Q: The site of interest here has a phenylalanine on a helix, a greasy foothold with charged strands and loops around it. What is the target, and what is the binder?

A: The target is a NIF system FeS cluster assembly NifU N-terminal domain-containing protein from Fundidesulfovibrio, possibly one domain of a longer chain. The binder is a nanobody, which meets its target mainly through three variable loops, CDR1 to CDR3. Structures and outcomes alike are computed, not measured, so every binding effect below is a prediction.

Q: These are the starting sequences, each numbered sequentially along the chain shown.
Target: MSTRVKDSFAQLIRPVDNFNAEGVHGCTTCKKAITLQLRIVDEKVEEAGGKAEGCFYSRQCLAALISMIKGMSIYDLYPMTNADLRPHLAVVKDDYDCDVFTIGALKLALRDYEKKMAA
Starting binder: QVQLVESGGGLVQAGGSLRLSCAASGSISRPIIMGWYRQAPGKERELVAAIWSNGLTVYADSVKGRFTISRDNAKNTVYLQMNSLKPEDTAVYYCNFRSPLRGSLRGGSEEYWGKGTPVTVSS

Here is the predicted structure of the unmutated complex.
Amino acid sequence: MSTRVKDSFAQLIRPVDNFNAEGVHGCTTCKKAITLQLRIVDEKVEEAGGKAEGCFYSRQCLAALISMIKGMSIYDLYPMTNADLRPHLAVVKDDYDCDVFTIGALKLALRDYEKKMAA
Amino acid sequence: QVQLVESGGGLVQAGGSLRLSCAASGSISRPIIMGWYRQAPGKERELVAAIWSNGLTVYADSVKGRFTISRDNAKNTVYLQMNSLKPEDTAVYYCNFRSPLRGSLRGGSEEYWGKGTPVTVSS
């Protein structure tokens, strides 16, 4: 079910200046690619943003994640799953994996951060 | 157990206004999300509007510009101002709160629903 809505998520879903972690995950056949960008300072998320392609469900999931993780230690991010995200969603649709793709983007962003810090 | 209590529903003429309120009985942590949903006879329940603790909002396209959601965090109360009402707005309106789960360190939450308040818009 595709819910036609008007939302204010653009307040949070925007590019992050000087990001040092980026993760992109999504279903190309579903047109739900999620891009998460983070600026991590002193092992904490100083800023989070990105873009969400597709419908309301993708934007909702990314906005919820951005809202949750600002200020968090990266060590609290590693164990996060879509179960942690779902309580922050006003509408959940069982046939859509937007929450899984959003957490996937987070995990890829953390791996990107690890690679950059190892270099 | 926390109960949500809706008020402000009723019968109104097309073009009229109603203001719905919903508050929690008992003590809860400040909700992450407060929302309004509606269900017309023979239809599935649909999102009307939701507001996050950080001020983000969403509105169903059918009500944008006519309805306004707001929250009073001190009172853990959510409001829905419904203007320019149409017969197709006729439904039972439910409030829904999501609050942090007490004792959870991982950001889990509890979900609460009201019993619903009927709104009928006559032509």
Where does that phenylalanine sit in the model?

A: It is the target's Phe9. The binder's Trp52 and Leu56, both in CDR2, pack against it. Nearby, CDR2 backbone runs along the target's Lys6 and Ser8, while CDR1 and CDR3 reach the stretch from Pro87 to Ala90. The starting design is the first current lead.

Q: Take I32L/Y59F. Ile32, in CDR1, packs on the target's His88; Tyr59, at the end of CDR2, pairs with Lys6 through its backbone. Should I expect this variant to leave binding intact, or change it?

A: Change it, for the worse, by prediction. Leu32 still packs on His88, Phe59 keeps the backbone pairing, and Thr57 even gains a hydrogen bond to Ser8. The contacts don't explain the loss. The starting design stays the current lead.

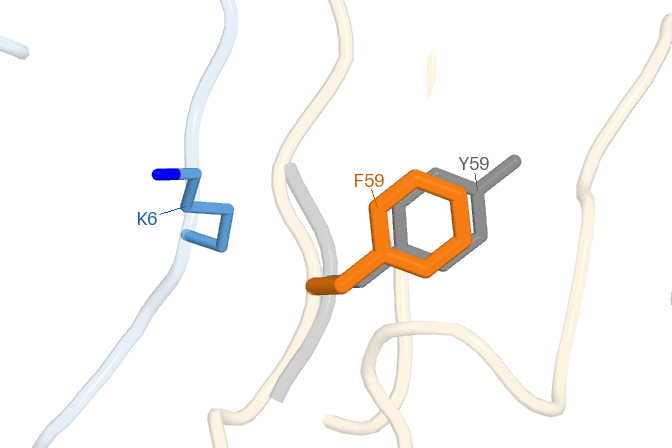
Close-up of Y59F beside the target's Lys6, with the old side chain in gray, the new one in orange and the target in blue. In every panel, a dashed line is a polar contact in that particular model; the description keeps to bonds found in a majority of the models.

Q: Next, Y59H/R98L. Tyr59 is the residue just discussed. Arg98, in CDR3, packs on the target's Pro87 and hydrogen-bonds the backbone of Leu89 through its side chain. What would you expect this to do to the strength of binding, if anything?

A: Probably weaken it, and by a large margin. His59 keeps the backbone pairing with Lys6, but Leu98 makes only slight contact with Pro87 and Leu89, and the whole predicted pose shifts. Leucine cannot replace arginine's hydrogen bond, a likely part of the loss, though the two substitutions came together. The lead is unchanged.

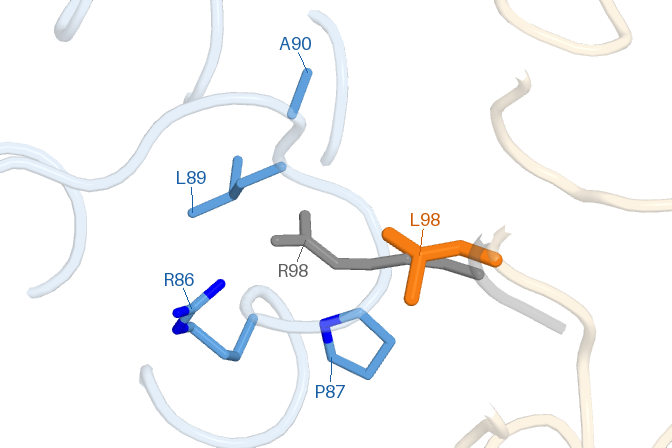
Close-up of R98L near the target's Arg86, Pro87, Leu89 and Ala90.

Q: Now I32S/A50E. Ile32 packs on His88, and Ala50, at the start of CDR2, lightly touches the target's Ala90. What is the expected outcome relative to the current lead?

A: Likely impaired, severely. The model offers no reliable placement for this variant, so new contacts cannot be read. One inference is that glutamate brings charge and bulk to a spot that held a small, nonpolar side chain. The starting design remains the lead.

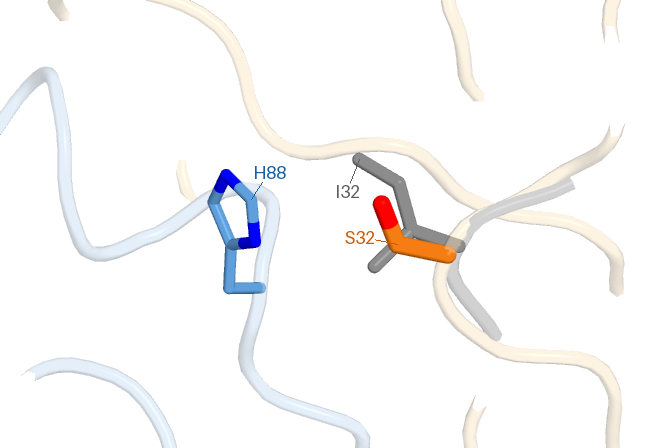
Close-up of I32S, laid onto the earlier design's pose, with the target's His88.

Q: Consider I33H/L56S. Ile33, in CDR1, packs on the target's His88, Leu89 and Ala90; Leu56 packs on Phe9, Gln11 and Leu12. Is predicted binding worse or better?

A: Worse, by a wide margin. Again there is no dependable pose to read. Both substitutions swap a greasy side chain for a more polar one, which probably costs nonpolar packing, but their shares cannot be separated. The lead stands.

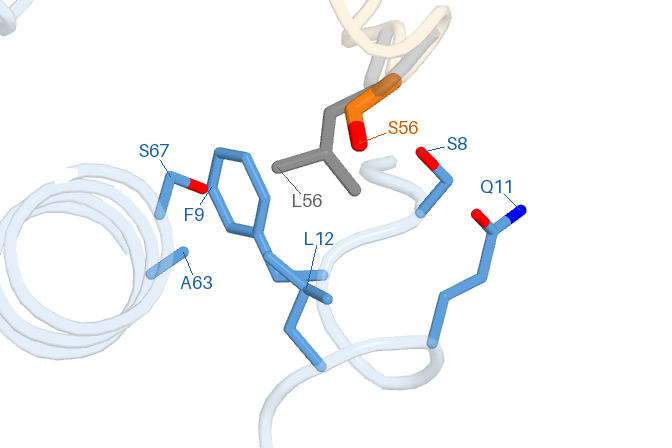
Close-up of L56S, laid onto the earlier design's pose, with the target's Phe9, Leu12 and neighbouring residues.

Q: What about I32F/L56V, which keeps both positions nonpolar? Ile32 meets His88, and Leu56 meets Phe9, Gln11 and Leu12. Would binding stay intact, or change?

A: Change, for the worse, and the predicted drop is large. The modelled placement is too uncertain to show what either new side chain touches, so the contacts give no reason. The starting design is still the current lead.

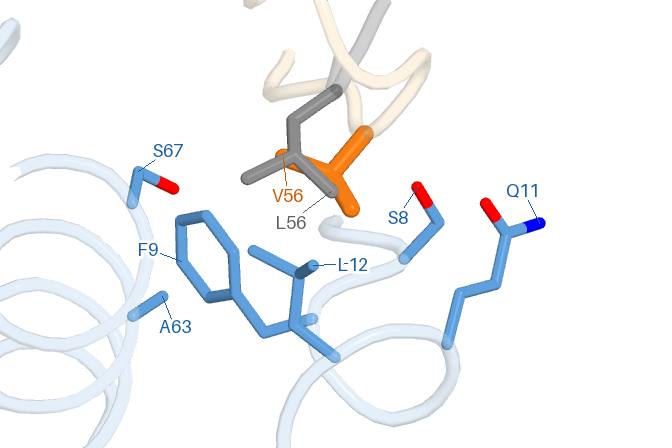
Close-up of L56V with the target's Phe9, Gln11, Leu12 and nearby residues.

Q: Try I32N/T57W. Ile32 packs on His88. Thr57, in CDR2, hydrogen-bonds Ser8 through its backbone. What would you expect for the strength of binding?

A: Probably strengthen it. Trp57 keeps the backbone bonds to Ser8 and adds packing on the target's Lys6, Asp7 and Ser8. Asn32 has no lasting contact of its own, while Pro100 in CDR3 now packs on Pro87 and His88. The broad tryptophan surface is a plausible source of the gain, but the pair was not split. Both substitutions carry forward in the new current lead.

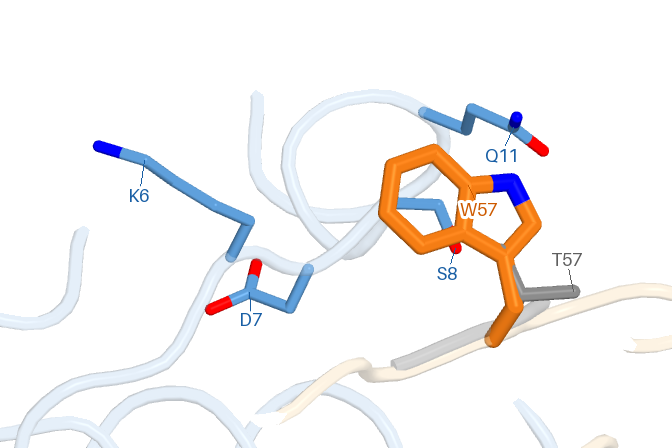
Close-up of T57W with the target's Lys6, Asp7, Ser8 and Gln11.

Q: From that lead, P31S/R98Y. Pro31, in CDR1, just grazes His88; Arg98 packs on Pro87 and hydrogen-bonds the backbone of Leu89. What is the expected outcome against the lead?

A: Likely far poorer. No confident arrangement emerges, so the new contacts are unknown. Tyrosine lacks arginine's positive charge and long, flexible chain, which may matter here, though P31S could contribute. The lead keeps Pro31 and Arg98.

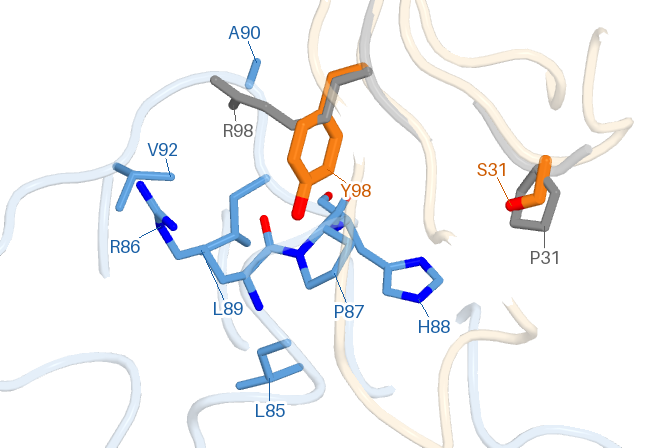
Close-up of R98Y and P31S, laid onto the earlier design's pose, with the target's Arg86 to Ala90 and neighbours.

Q: Next is I33F/S104G. Ile33 packs on His88, Leu89 and Ala90. Ser104, in CDR3, has no steady contact with the target. Better or worse?

A: Better, by prediction. Phe33 itself packs only on Ala90, and Gly104 merely brushes Asp84. The gains lie elsewhere: Asn32 now hydrogen-bonds His88, Leu47 reaches Ala90, and Arg98 bonds the backbone of Arg86. The larger aromatic ring may help settle this region, but S104G could share the credit. Both substitutions join the current lead.

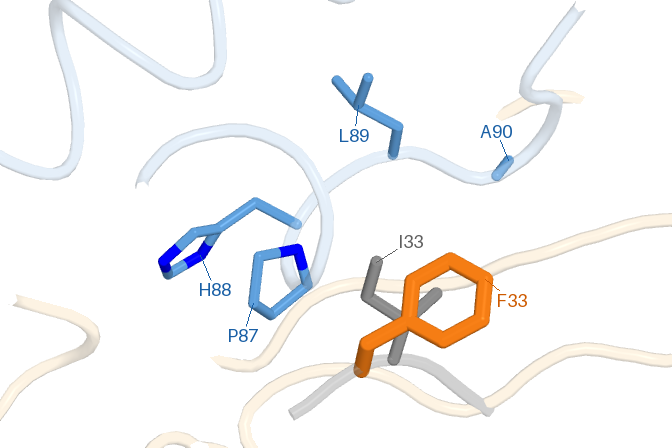
Close-up of I33F with the target's Pro87, His88, Leu89 and Ala90.

Q: Then W57Y/G107H. Trp57 packs on Lys6, Asp7 and Ser8 and holds Ser8 through its backbone; Gly107, in CDR3, has no steady contact. Does binding stay intact, or change?

A: It changes for the worse in the prediction. Tyr57 keeps the backbone bonds but packs only on Ser8, and Asp61 loses its salt bridge with Lys6. Tyrosine's smaller ring system probably covers less surface. His107 touches nothing steadily, yet its effect cannot be excluded. The lead retains Trp57 and Gly107.

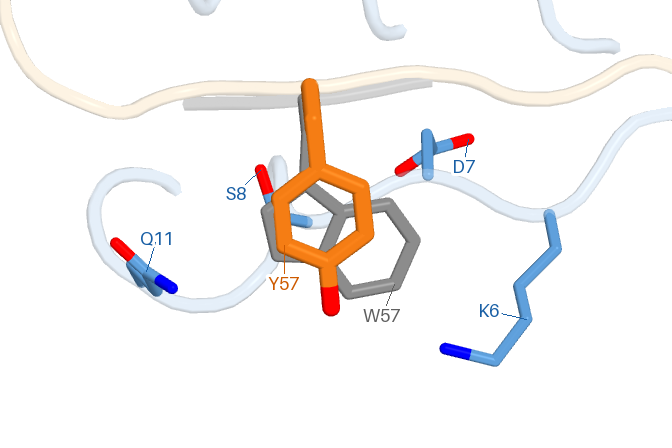
Close-up of W57Y with the target's Lys6, Asp7, Ser8 and Gln11.

Q: How about N32D/A50G? Asn32 hydrogen-bonds His88, and Ala50 lightly touches Ala90. What would this do to the strength of binding, if anything?

A: Probably nothing. Asp32 also hydrogen-bonds His88, which fits the level result, and Gly50 gives up only a slight contact. With no predicted gain, neither substitution is carried forward.

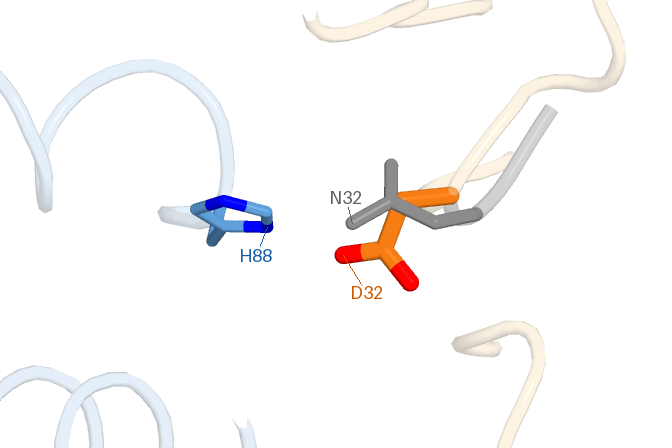
Close-up of N32D with the target's His88.

Q: Consider Y59R/G104R. Tyr59 pairs with Lys6 through its backbone, and Gly104 grazes Asp84. What is the expected outcome relative to the current lead?

A: Likely much impaired. Arg59 keeps the backbone pairing, but Arg104 finds no steady partner. The hydrogen bond from Asn32 to His88 and the salt bridge from Asp61 to Lys6 both disappear. Extra positive charge near Lys6 is a reasonable suspect, though not an isolated one. The lead does not change.

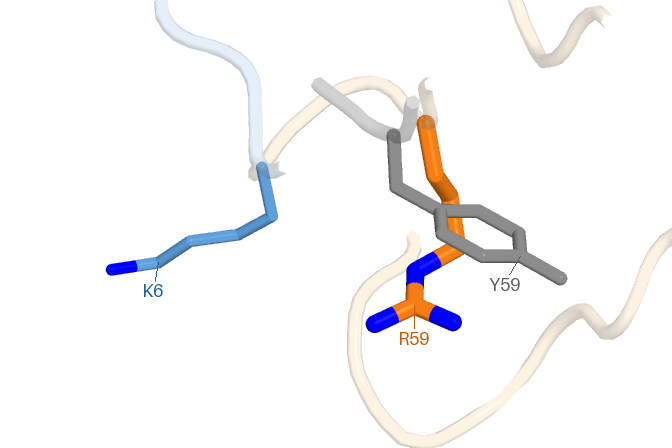
Close-up of Y59R with the target's Lys6.

Q: Now N32F/L56R. Asn32 hydrogen-bonds His88; Leu56 packs on Phe9, Gln11 and Leu12. Is predicted binding worse or better?

A: Neither; it comes out about level. Phe32 packs on Pro87 and His88. Arg56 packs on Phe9, Leu12 and Ala63 and hydrogen-bonds Ser67, while Arg98 loses its contacts with Arg86 and Pro87. Arginine's long chain can both pack and hydrogen-bond, which may offset losses elsewhere. The lead keeps Asn32 and Leu56.

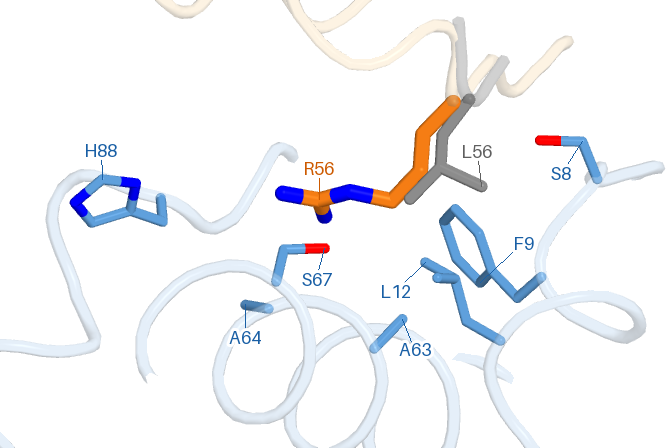
Close-up of L56R with the target's Phe9, Leu12, Ala63, Ser67 and neighbours.

Q: What of F33I/L56V? Phe33 packs on Ala90, and Leu56 on Phe9, Gln11 and Leu12. Would binding stay intact, or change?

A: Change, for the worse, by prediction. Ile33 regains contact with His88 and Leu89, and Val56 still meets all three of its residues. However, Asn32 loses His88 and Arg98 loses the backbone of Arg86. Both new side chains are smaller than the old ones, so poorer filling is possible. Phe33 and Leu56 stay in the lead.

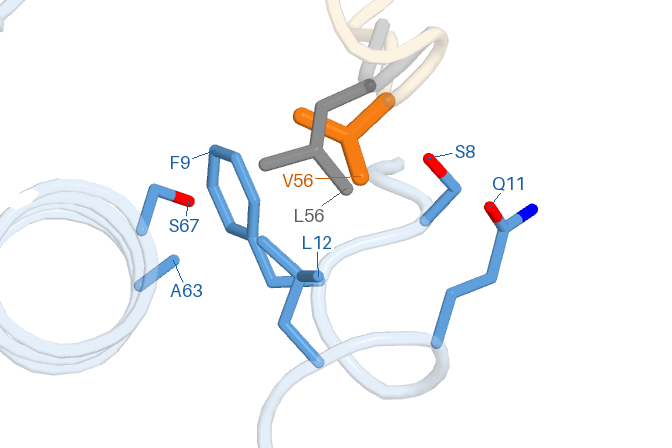
Close-up of L56V with the target's Phe9, Gln11, Leu12 and nearby residues.

Q: Next, W57E/G104N. Trp57 packs on Lys6, Asp7 and Ser8, with backbone bonds to Ser8; Gly104 brushes Asp84. What would you expect for the strength of binding?

A: Probably a large weakening. Glu57 keeps only a backbone hydrogen bond to Ser8, and Asn104 has no steady contact. Arg106 gains a salt bridge with Asp84, evidently without compensating. Losing the tryptophan's broad packing is the likeliest reason, with G104N a possible contributor. The lead is unchanged.

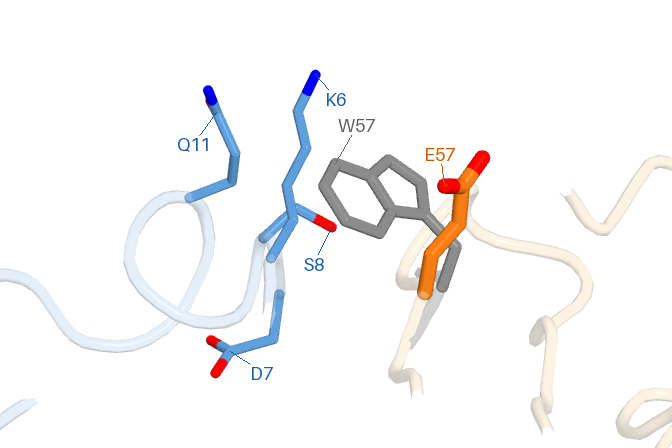
Close-up of W57E with the target's Lys6, Asp7, Ser8 and Gln11.

Q: Then F33Y/L56I, two close relatives. Phe33 packs on Ala90; Leu56 packs on Phe9, Gln11 and Leu12. What is the expected outcome against the lead?

A: Likely impaired. Both new residues keep the old packing, and Arg106 gains a salt bridge with Asp84, though Arg98 loses the backbone of Arg86. These contacts don't clearly account for the result. Neither substitution is adopted.

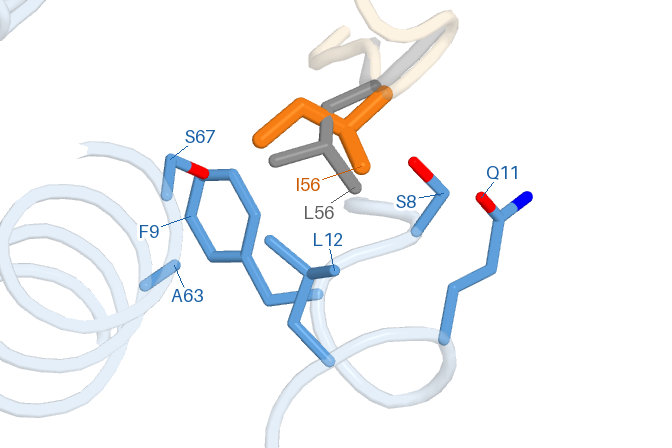
Close-up of L56I with the target's Phe9, Gln11, Leu12 and nearby residues.

Q: Consider L56M/G107I. Leu56 has the same three partners, and Gly107 has no steady contact. Better or worse?

A: Worse, by prediction. Met56 keeps those partners and adds Ser8, while Ile107 touches nothing steadily. Losses appear in CDR3, where Arg98 drops Arg86 and Leu105 drops Met80. Methionine's more flexible chain may settle less well, but G107I may matter too. The lead remains as it was.

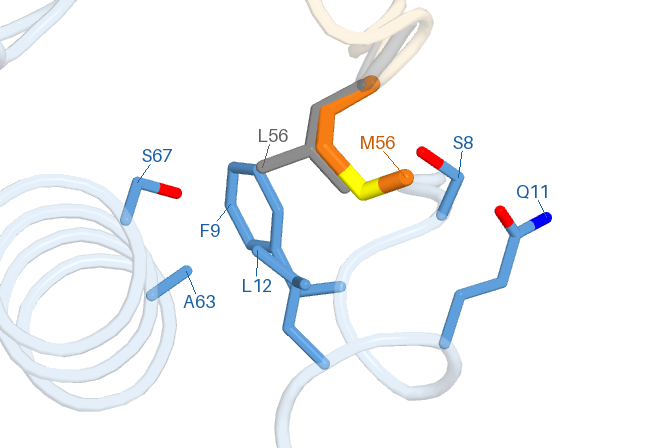
Close-up of L56M with the target's Ser8, Phe9, Gln11, Leu12 and nearby residues.

Q: Now G55H/G103Y. Gly55, in CDR2, just touches Ser8; Gly103, in CDR3, has no steady contact. Does binding stay intact, or change?

A: It changes, for much the worse in the prediction. His55 hydrogen-bonds Ser8 through its backbone, and Tyr103 adds no steady contact. Meanwhile Asn32 loses His88, Asn54 loses Ser67, and Trp57 no longer packs on Lys6. Adding bulk at two glycines may disturb the loops. Both glycines stay in the lead.

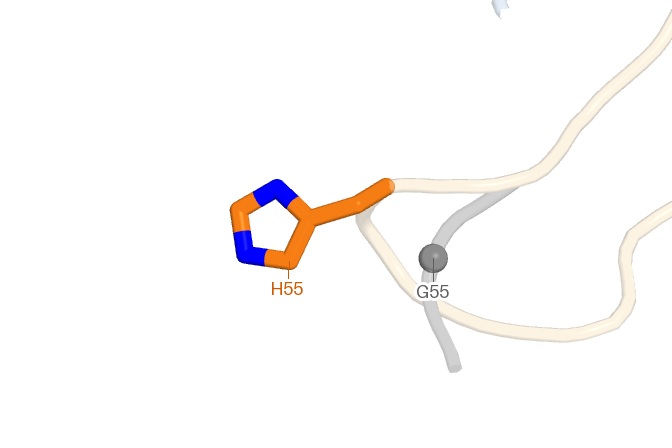
Close-up of G55H, with no target residue close enough to be drawn.

Q: And F33M/V58F? Phe33 packs on Ala90; Val58, in CDR2, packs on the target's Val5, Asp7 and Phe56. What would this do to the strength of binding?

A: Probably weaken it greatly. Met33 still packs on Ala90, but Phe58 loses Val5. Asn32 also loses His88, and Asp61 its backbone pairing with Arg4. Phenylalanine may be too large for valine's place, though F33M is not cleared. The current lead stands.

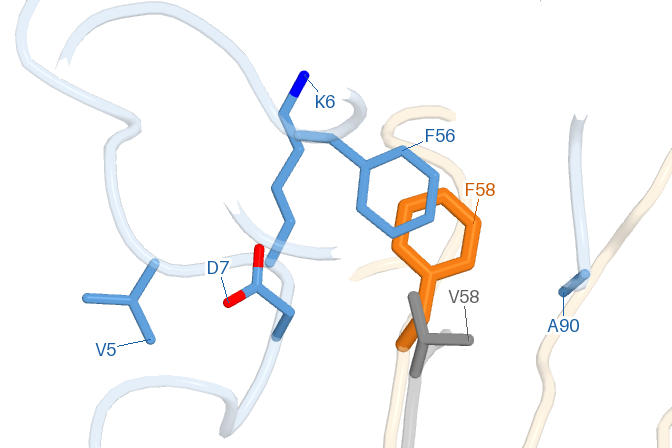
Close-up of V58F with the target's Val5, Lys6, Asp7, Phe56 and Ala90.

Q: Which design is best overall, then?

A: The one carrying I32N, T57W, I33F and S104G, predicted to bind far better than the start.
Final binder: QVQLVESGGGLVQAGGSLRLSCAASGSISRPNFMGWYRQAPGKERELVAAIWSNGLWVYADSVKGRFTISRDNAKNTVYLQMNSLKPEDTAVYYCNFRSPLRGGLRGGSEEYWGKGTPVTVSS

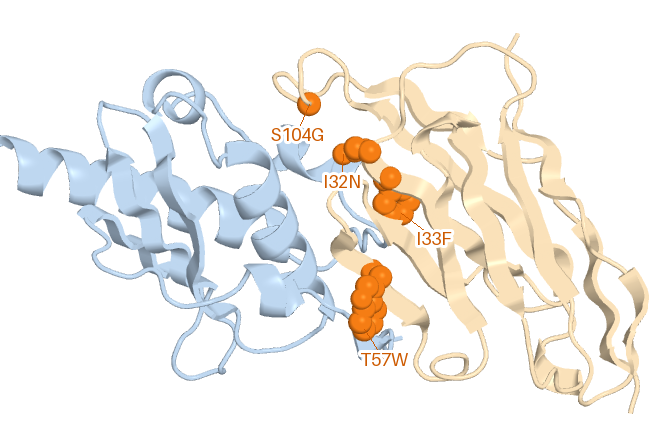
The whole final complex, target in pale blue and binder in pale orange, with the side chains that differ from the start as orange spheres.

Q: What does this target want from a binder?

A: The predictions favor a broad aromatic at 57: tryptophan arrived with a gain, and tyrosine and glutamate each came with a loss. At 56, leucine suits the greasy patch around Phe9 and Leu12. Serine, valine, isoleucine and methionine all appeared in poorer variants, while arginine held level alongside N32F. Position 33 favors phenylalanine over isoleucine, tyrosine or methionine, though always with a second substitution present. Position 32 is more forgiving in the final background, where asparagine, aspartate and, alongside L56R, phenylalanine rank about equally.

Keep Arg98, whose side chain reaches backbone near Pro87; leucine and tyrosine both coincided with large losses. Keep Val58 compact and Tyr59 as it is. Trp52, Asn54, Asp61 and Arg106 also hold modelled contacts, but none was varied. Be wary of charge at 50, added positive charge at 59 and 104, and bulk at glycines 55 and 103. Because every variant paired two substitutions, these are leanings, not isolated effects.